# A nanobody against a Bacteroidota four-helix bundle protein

Target sequence: MEKQQRSQQLIDRAKEQAIAVINLADALPVTRSADVMARQIIRSAASVGANYRAACRARSHAEFVSKMHDVQEEADETQYWLELLFRKGYIERAVYDVIAKEASELTAIFTASYTTARKNRV

Starting nanobody: QVQLVESGGGLVQAGDSLRLSCAASGLNDNLYFLGWFRQAPGREREFVASIMASSGRTYGTDSVKGRFAISRDNAKNTMYLQMNSLKPEDTAVYYCAALFAYRGGGFEVYWGQGTQVTVSS

The site spans two largely helical stretches of the target, Arg13 to Val30 and Ile91 to Glu105. Nonpolar residues such as Ala20, Leu24, Val95 and Val98 lie among polar and charged neighbours. The binder meets them with its framework and three variable loops, CDR1 to CDR3.

Numbering is sequential along each chain and follows no antibody scheme. All replacements are in the binder, and each mutant is compared with the working design, the best so far. The structures and binding changes described here are computational predictions, not observations.

## CDR3 and the nonpolar patch

Q: How would binding shift if CDR3 took on Phe107Leu?

A: It would likely weaken greatly. Phe107 rests against target Ala20, Asn23, Leu24, Val95 and Ile99. Leucine keeps Leu24 and Val95 and adds Ala27, but neighbouring binder Gly106 loses its hydrogen bonds to target Asn23. In this pose, the ring may help position the loop.

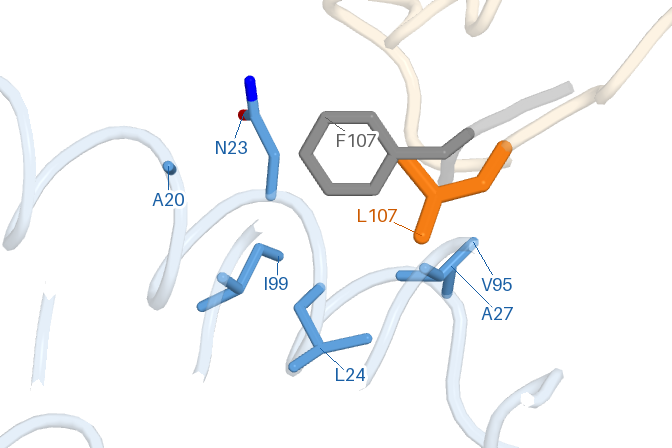
Phe107Leu, with the old side chain in gray, the new in orange, and target residues including Leu24 and Val95 in blue. Each close-up shows one of several predicted models, with close polar atoms joined by dashes; the description keeps to bonds found in a majority of the models.

Q: Is the CDR3 mutant Leu99Arg expected to keep, gain or lose binding?

A: It is expected to lose a great deal. Leucine lies against target Val95 and Val98, a poor setting for a charge. That explanation is an inference, since the mutant cannot be placed reliably.

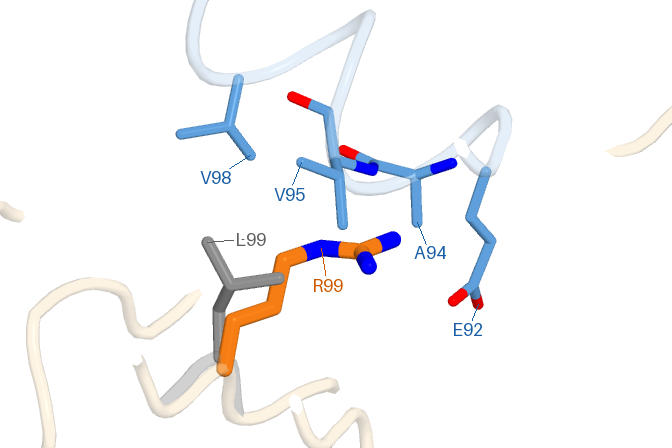
Leu99Arg laid onto the earlier pose, near target Val95 and Val98.

Q: Is binding diminished in the mutant combining Phe33Leu, Tyr59Trp, Gly104Lys and Phe107Leu across the three loops?

A: Yes, it is predicted to be much diminished. Leu33 still touches target Val98, Trp59 hydrogen-bonds to that valine's backbone, and Lys104 finds no lasting partner. The bonds from binder Gly106 to target Asn23 vanish, as with Phe107Leu alone, so that replacement may account for much of the loss.

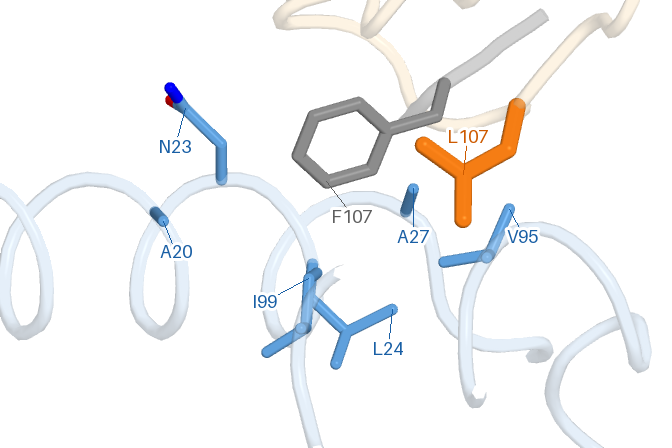
Phe107Leu among target Ala20, Asn23, Leu24, Ala27, Val95 and Ile99.

## Aromatic positions across the loops

Q: Does Tyr59Ser in CDR2 confer improved recognition of the target?

A: Yes, predicted recognition improves, and this becomes the working design. Tyrosine lies along target Lys101, Glu102 and Glu105, hydrogen-bonding to Glu102, whereas serine bonds to Glu105. Binder Arg57 gains a salt bridge to target Glu102, and binder Phe47 reaches target Lys101, perhaps using the freed space.

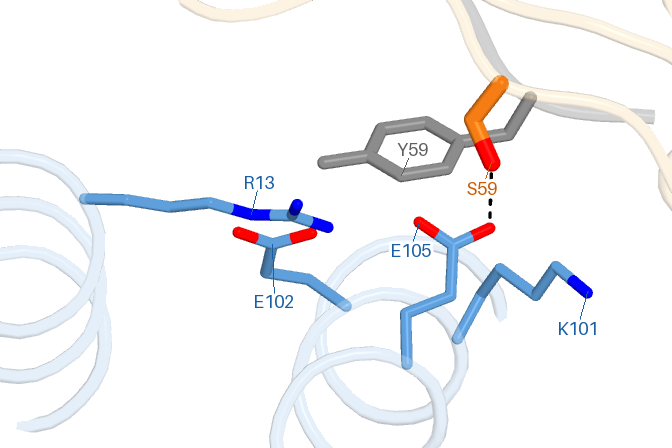
Tyr59Ser beside target Arg13, Lys101, Glu102 and Glu105.

Q: What does Phe107Trp do to affinity?

A: It reduces predicted affinity. Tryptophan touches the same five target residues, but binder Tyr32 loses target Ile99, and binder Gly106 loses one bond to target Asn23. The larger ring may nudge its neighbours aside.

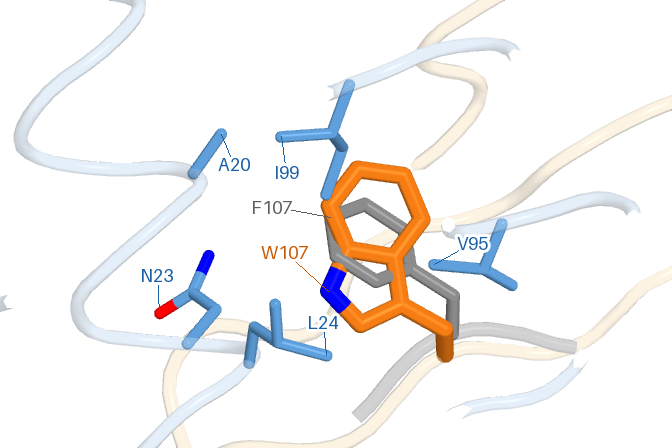
Phe107Trp against target Ala20, Asn23, Leu24, Val95 and Ile99.

Q: If Tyr32Gln, Phe33Met, Ser59Glu and Phe107Gly were the only differences from the working design, would binding remain the same?

A: No, it is predicted to decrease sharply. In CDR1, Gln32 bonds to target Asn23 and Met33 keeps target Val98. However, the ring's packing at binder position 107 disappears, along with Gly106's hydrogen bonds. Glu59 pairs with target Arg13 but approaches the like-charged Glu102 and Glu105. Lost packing and repulsion could both contribute.

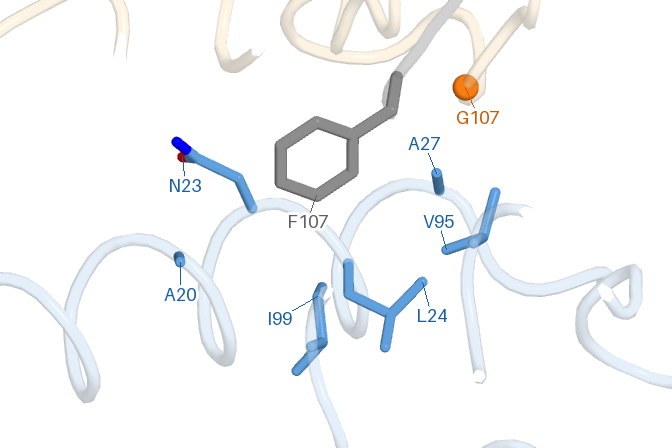
Phe107Gly with target residues including Asn23, Leu24 and Ala27.

Q: How would binding shift if CDR1 took on Phe33Leu alone?

A: It is predicted to strengthen, so Leu33 joins Ser59 in the working design. Both the old and new side chains touch target Val98, but framework Phe47 now also meets target Asp97 and Val98. The smaller leucine may let the framework settle closer.

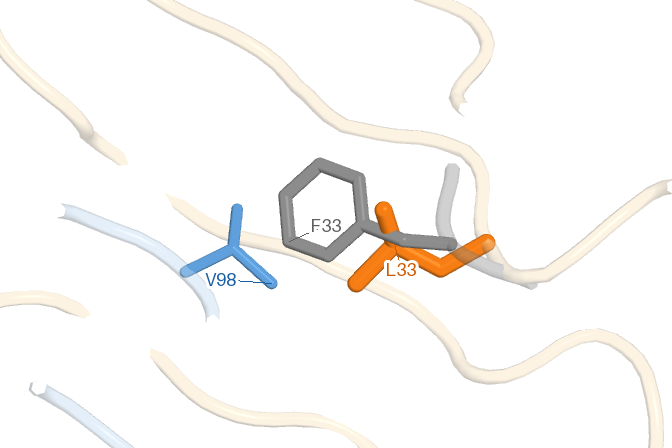
Phe33Leu beside target Val98.

## The charged edge and the CDR3 backbone

Q: With Ser54Asp, Ser55Ala and Arg57Pro in CDR2 and Gly106Ile in CDR3, should the binder keep, gain or lose binding?

A: A large loss is expected. Proline cannot reproduce Arg57's salt bridges to target Glu16 and Glu102, and isoleucine may disturb the backbone that bonds to target Asn23. With no dependable pose for the mutant, these remain conjectures.

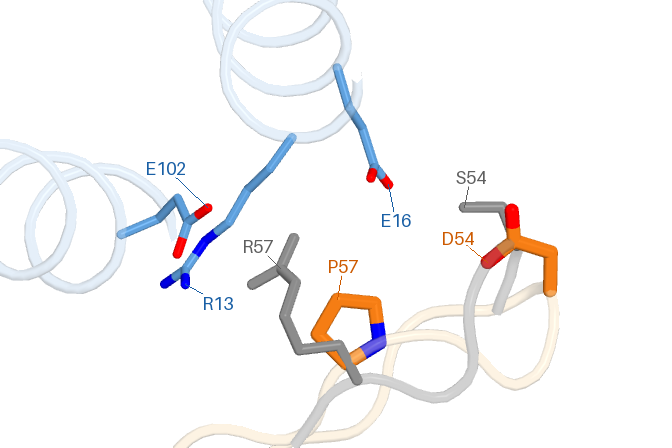
Arg57Pro and Ser54Asp laid onto the earlier pose, near target Arg13, Glu16 and Glu102.

Q: Is binding diminished in the mutant carrying Arg57Ser, Ser59Pro, Leu99Met and Gly106Asn?

A: Yes, modelled binding falls steeply. Met99 touches target Val95 as well as Val98, but the other replacements give up the salt bridges to target Glu16 and Glu102 and the hydrogen bonds to Glu105 and Asn23. Extra nonpolar contact apparently cannot compensate.

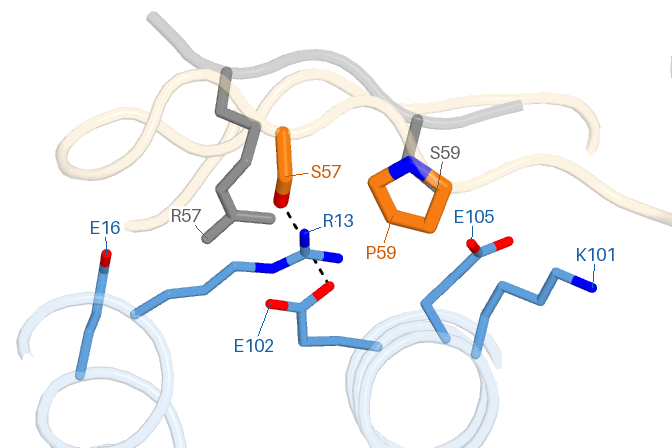
Arg57Ser and Ser59Pro facing target residues including Glu16, Glu102 and Glu105.

Q: Do Tyr32Phe, Ala101Met, Gly106Leu and Phe107Asn together improve recognition?

A: No, predicted recognition worsens greatly. Met101 in CDR3 reaches target Ala20, Asn23 and Ile99, but Phe32 loses target Ile99, and Leu106 and Asn107 only graze the surface. The methionine seems a poor trade for the loop's former packing and backbone bonds.

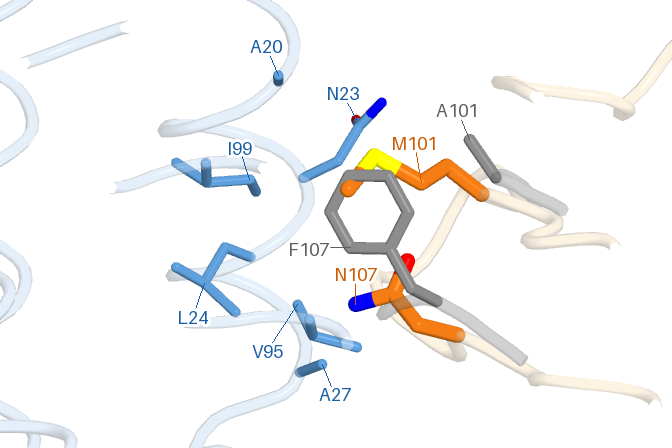
Phe107Asn and Ala101Met near target Ala20, Asn23, Leu24 and Ile99.

Q: What do Arg57Ala, Leu99Ile, Gly106Asn and Phe107Trp do to affinity?

A: They greatly reduce computed affinity. Ala57 forms no salt bridges, and Asn106 lacks glycine's bonds to target Asn23. Ile99 trades target Val98 for Ala94 and Val95, while Trp107 loses target Ala20, Asn23 and Ile99. No single replacement can be assigned the whole loss.

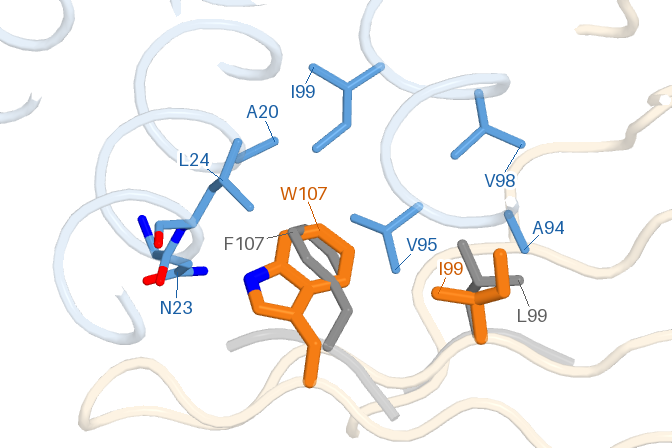
Phe107Trp and Leu99Ile near target Leu24, Ala94, Val95 and Val98.

Q: If Leu33Phe, Ser59Tyr, Leu99Ala and Gly105Leu were the only differences from the working design, would binding remain the same?

A: No, it is predicted to increase, and this mutant becomes the working design. The pose shifts. Ala99 only brushes target Val95, while the restored Phe33 spreads over target Ala94, Val95 and Val98. The restored Tyr59 rests on target Glu102. Leu105 in CDR3 bonds backbone to backbone with target Ala27, and binder Tyr32 bonds to the backbone of target Ala20.

Salt bridges to target Arg93 and Glu102 are lost. Shrinking binder residue 99 may make room for the new fit, but its contribution is not isolated.

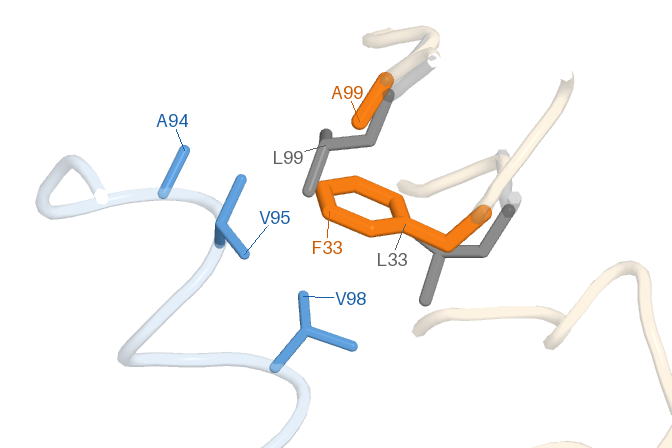
Leu33Phe and Leu99Ala at target Ala94, Val95 and Val98, with the old binder laid onto the new pose.

## CDR3 and its surroundings

Q: How would binding shift if the binder now took on Phe107Val?

A: Predicted binding hardly shifts, and the working design stays. Phe107 now touches target Leu24, Ala27, Ile91 and Val95, of which valine keeps only Val95. The ring seems less important in this pose, possibly because backbone bonds hold the loop.

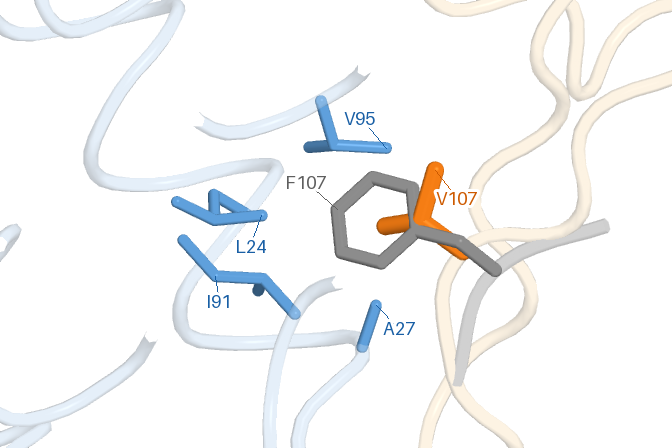
Phe107Val beside target Leu24, Ala27, Ile91 and Val95.

Q: Is the CDR3 mutant Gly104Met expected to keep, gain or lose binding?

A: It is expected to keep about the same binding, and it is not carried forward. Methionine preserves glycine's backbone bond to target Asp26 and adds contact with Val30, to no evident benefit.

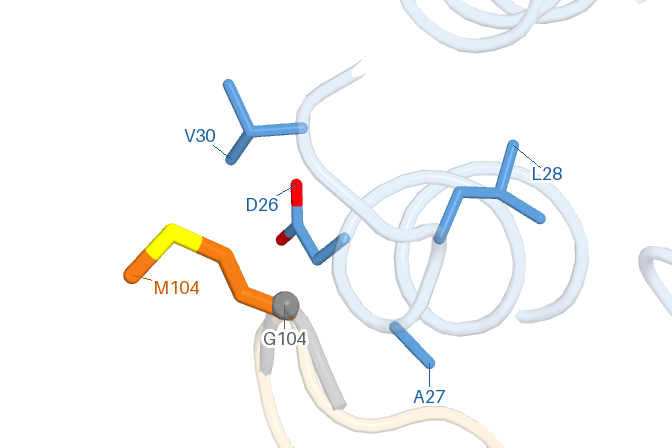
Gly104Met near target Asp26, Ala27, Leu28 and Val30.

Q: Is binding diminished in the Gly106Phe mutant?

A: Yes, the predicted loss is large. Binder residues 105 and 106 both lose their backbone bonds to target Ala27, and binder Tyr32 leaves target Asn23. Glycine probably permits a close approach or backbone shape that larger residues cannot, consistent with every mutant that replaces it.

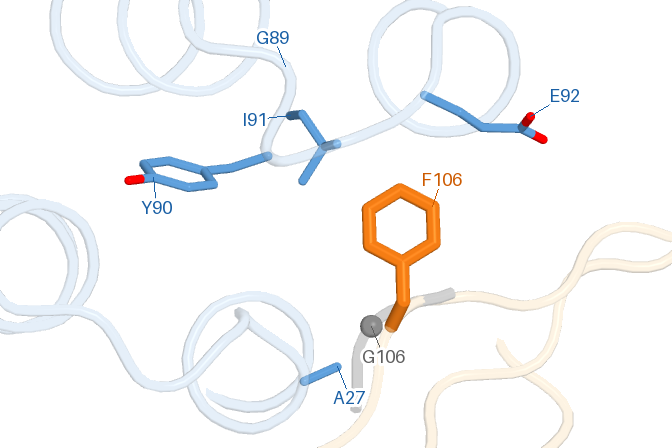
Gly106Phe with target Ala27 and the stretch from Gly89 to Glu92.

Q: Do Ser50Ile and Met52Phe in CDR2, with Gly104Val and Val109Glu in CDR3, improve recognition?

A: No, modelled recognition is far worse. The pose shifts again, with Ile50 and Phe52 both touching target Val98. Val104 lacks the backbone bond to target Asp26, and binder Tyr32 loses its bond to target Ala20. Glu109 bonds to the backbone of target Ala94 and Val95 but sits near the like-charged Glu92. The lost bonds and repulsion may outweigh the gains.

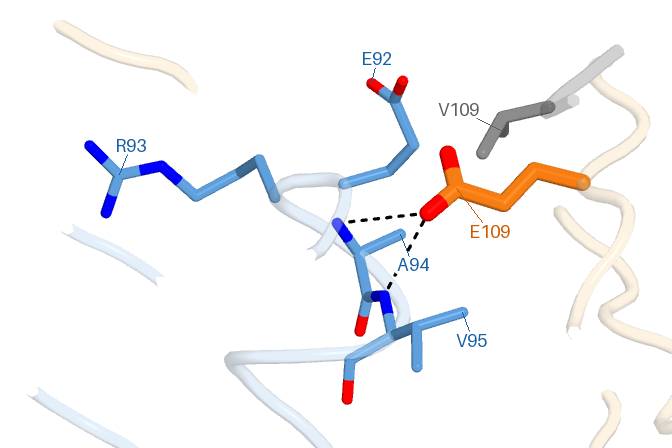
Val109Glu beside target Glu92, Arg93, Ala94 and Val95.

## The whole interface

The best design overall is the mutant made with Leu33Phe, Ser59Tyr, Leu99Ala and Gly105Leu. Two of these restore original residues, so it differs from the start only by Leu99Ala and Gly105Leu, yet its predicted binding is far better.

Final sequence: QVQLVESGGGLVQAGDSLRLSCAASGLNDNLYFLGWFRQAPGREREFVASIMASSGRTYGTDSVKGRFAISRDNAKNTMYLQMNSLKPEDTAVYYCAAAFAYRGLGFEVYWGQGTQVTVSS

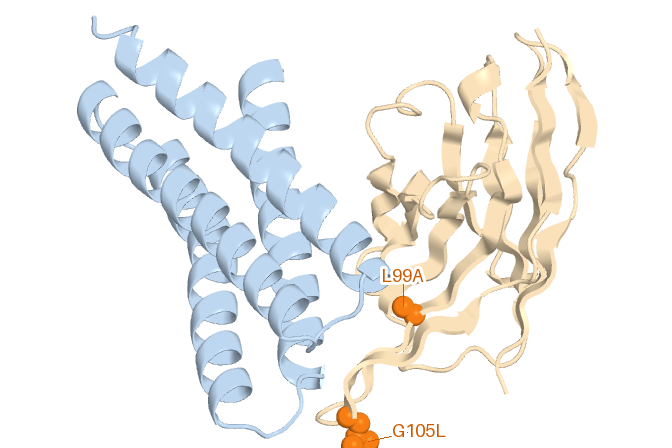
The final complex, with the target pale blue, the binder pale orange, and Leu99Ala and Gly105Leu as orange spheres.

The predictions favor nonpolar cover for target Ala94, Val95 and Val98, supplied by binder Phe33 and framework Phe37, Phe47 and Trp111. Binder Tyr32 offers both a ring and a hydrogen bond at target Ala20. Around them, binder Arg57, Asp62, Lys65 and Arg103 supply opposite charges to target Glu16, Lys101, Glu105 and Asp26, respectively.

In CDR3, they favor small Ala99 together with Leu105, and a backbone at 104 to 106 that bonds to target Asp26 and Ala27, with glycine at 106. Other preferences depend on context. Leu33 and Ser59 help in the earlier pose, while the final one uses Phe33 and Tyr59. Phenylalanine suits position 107 in both, though valine is tolerated in the final pose.

The predictions disfavor arginine at binder position 99 and bulk at 106. Less certainly, because these changes come only in combinations, they also disfavor removing Arg57 or placing acidic side chains beside the target's glutamates.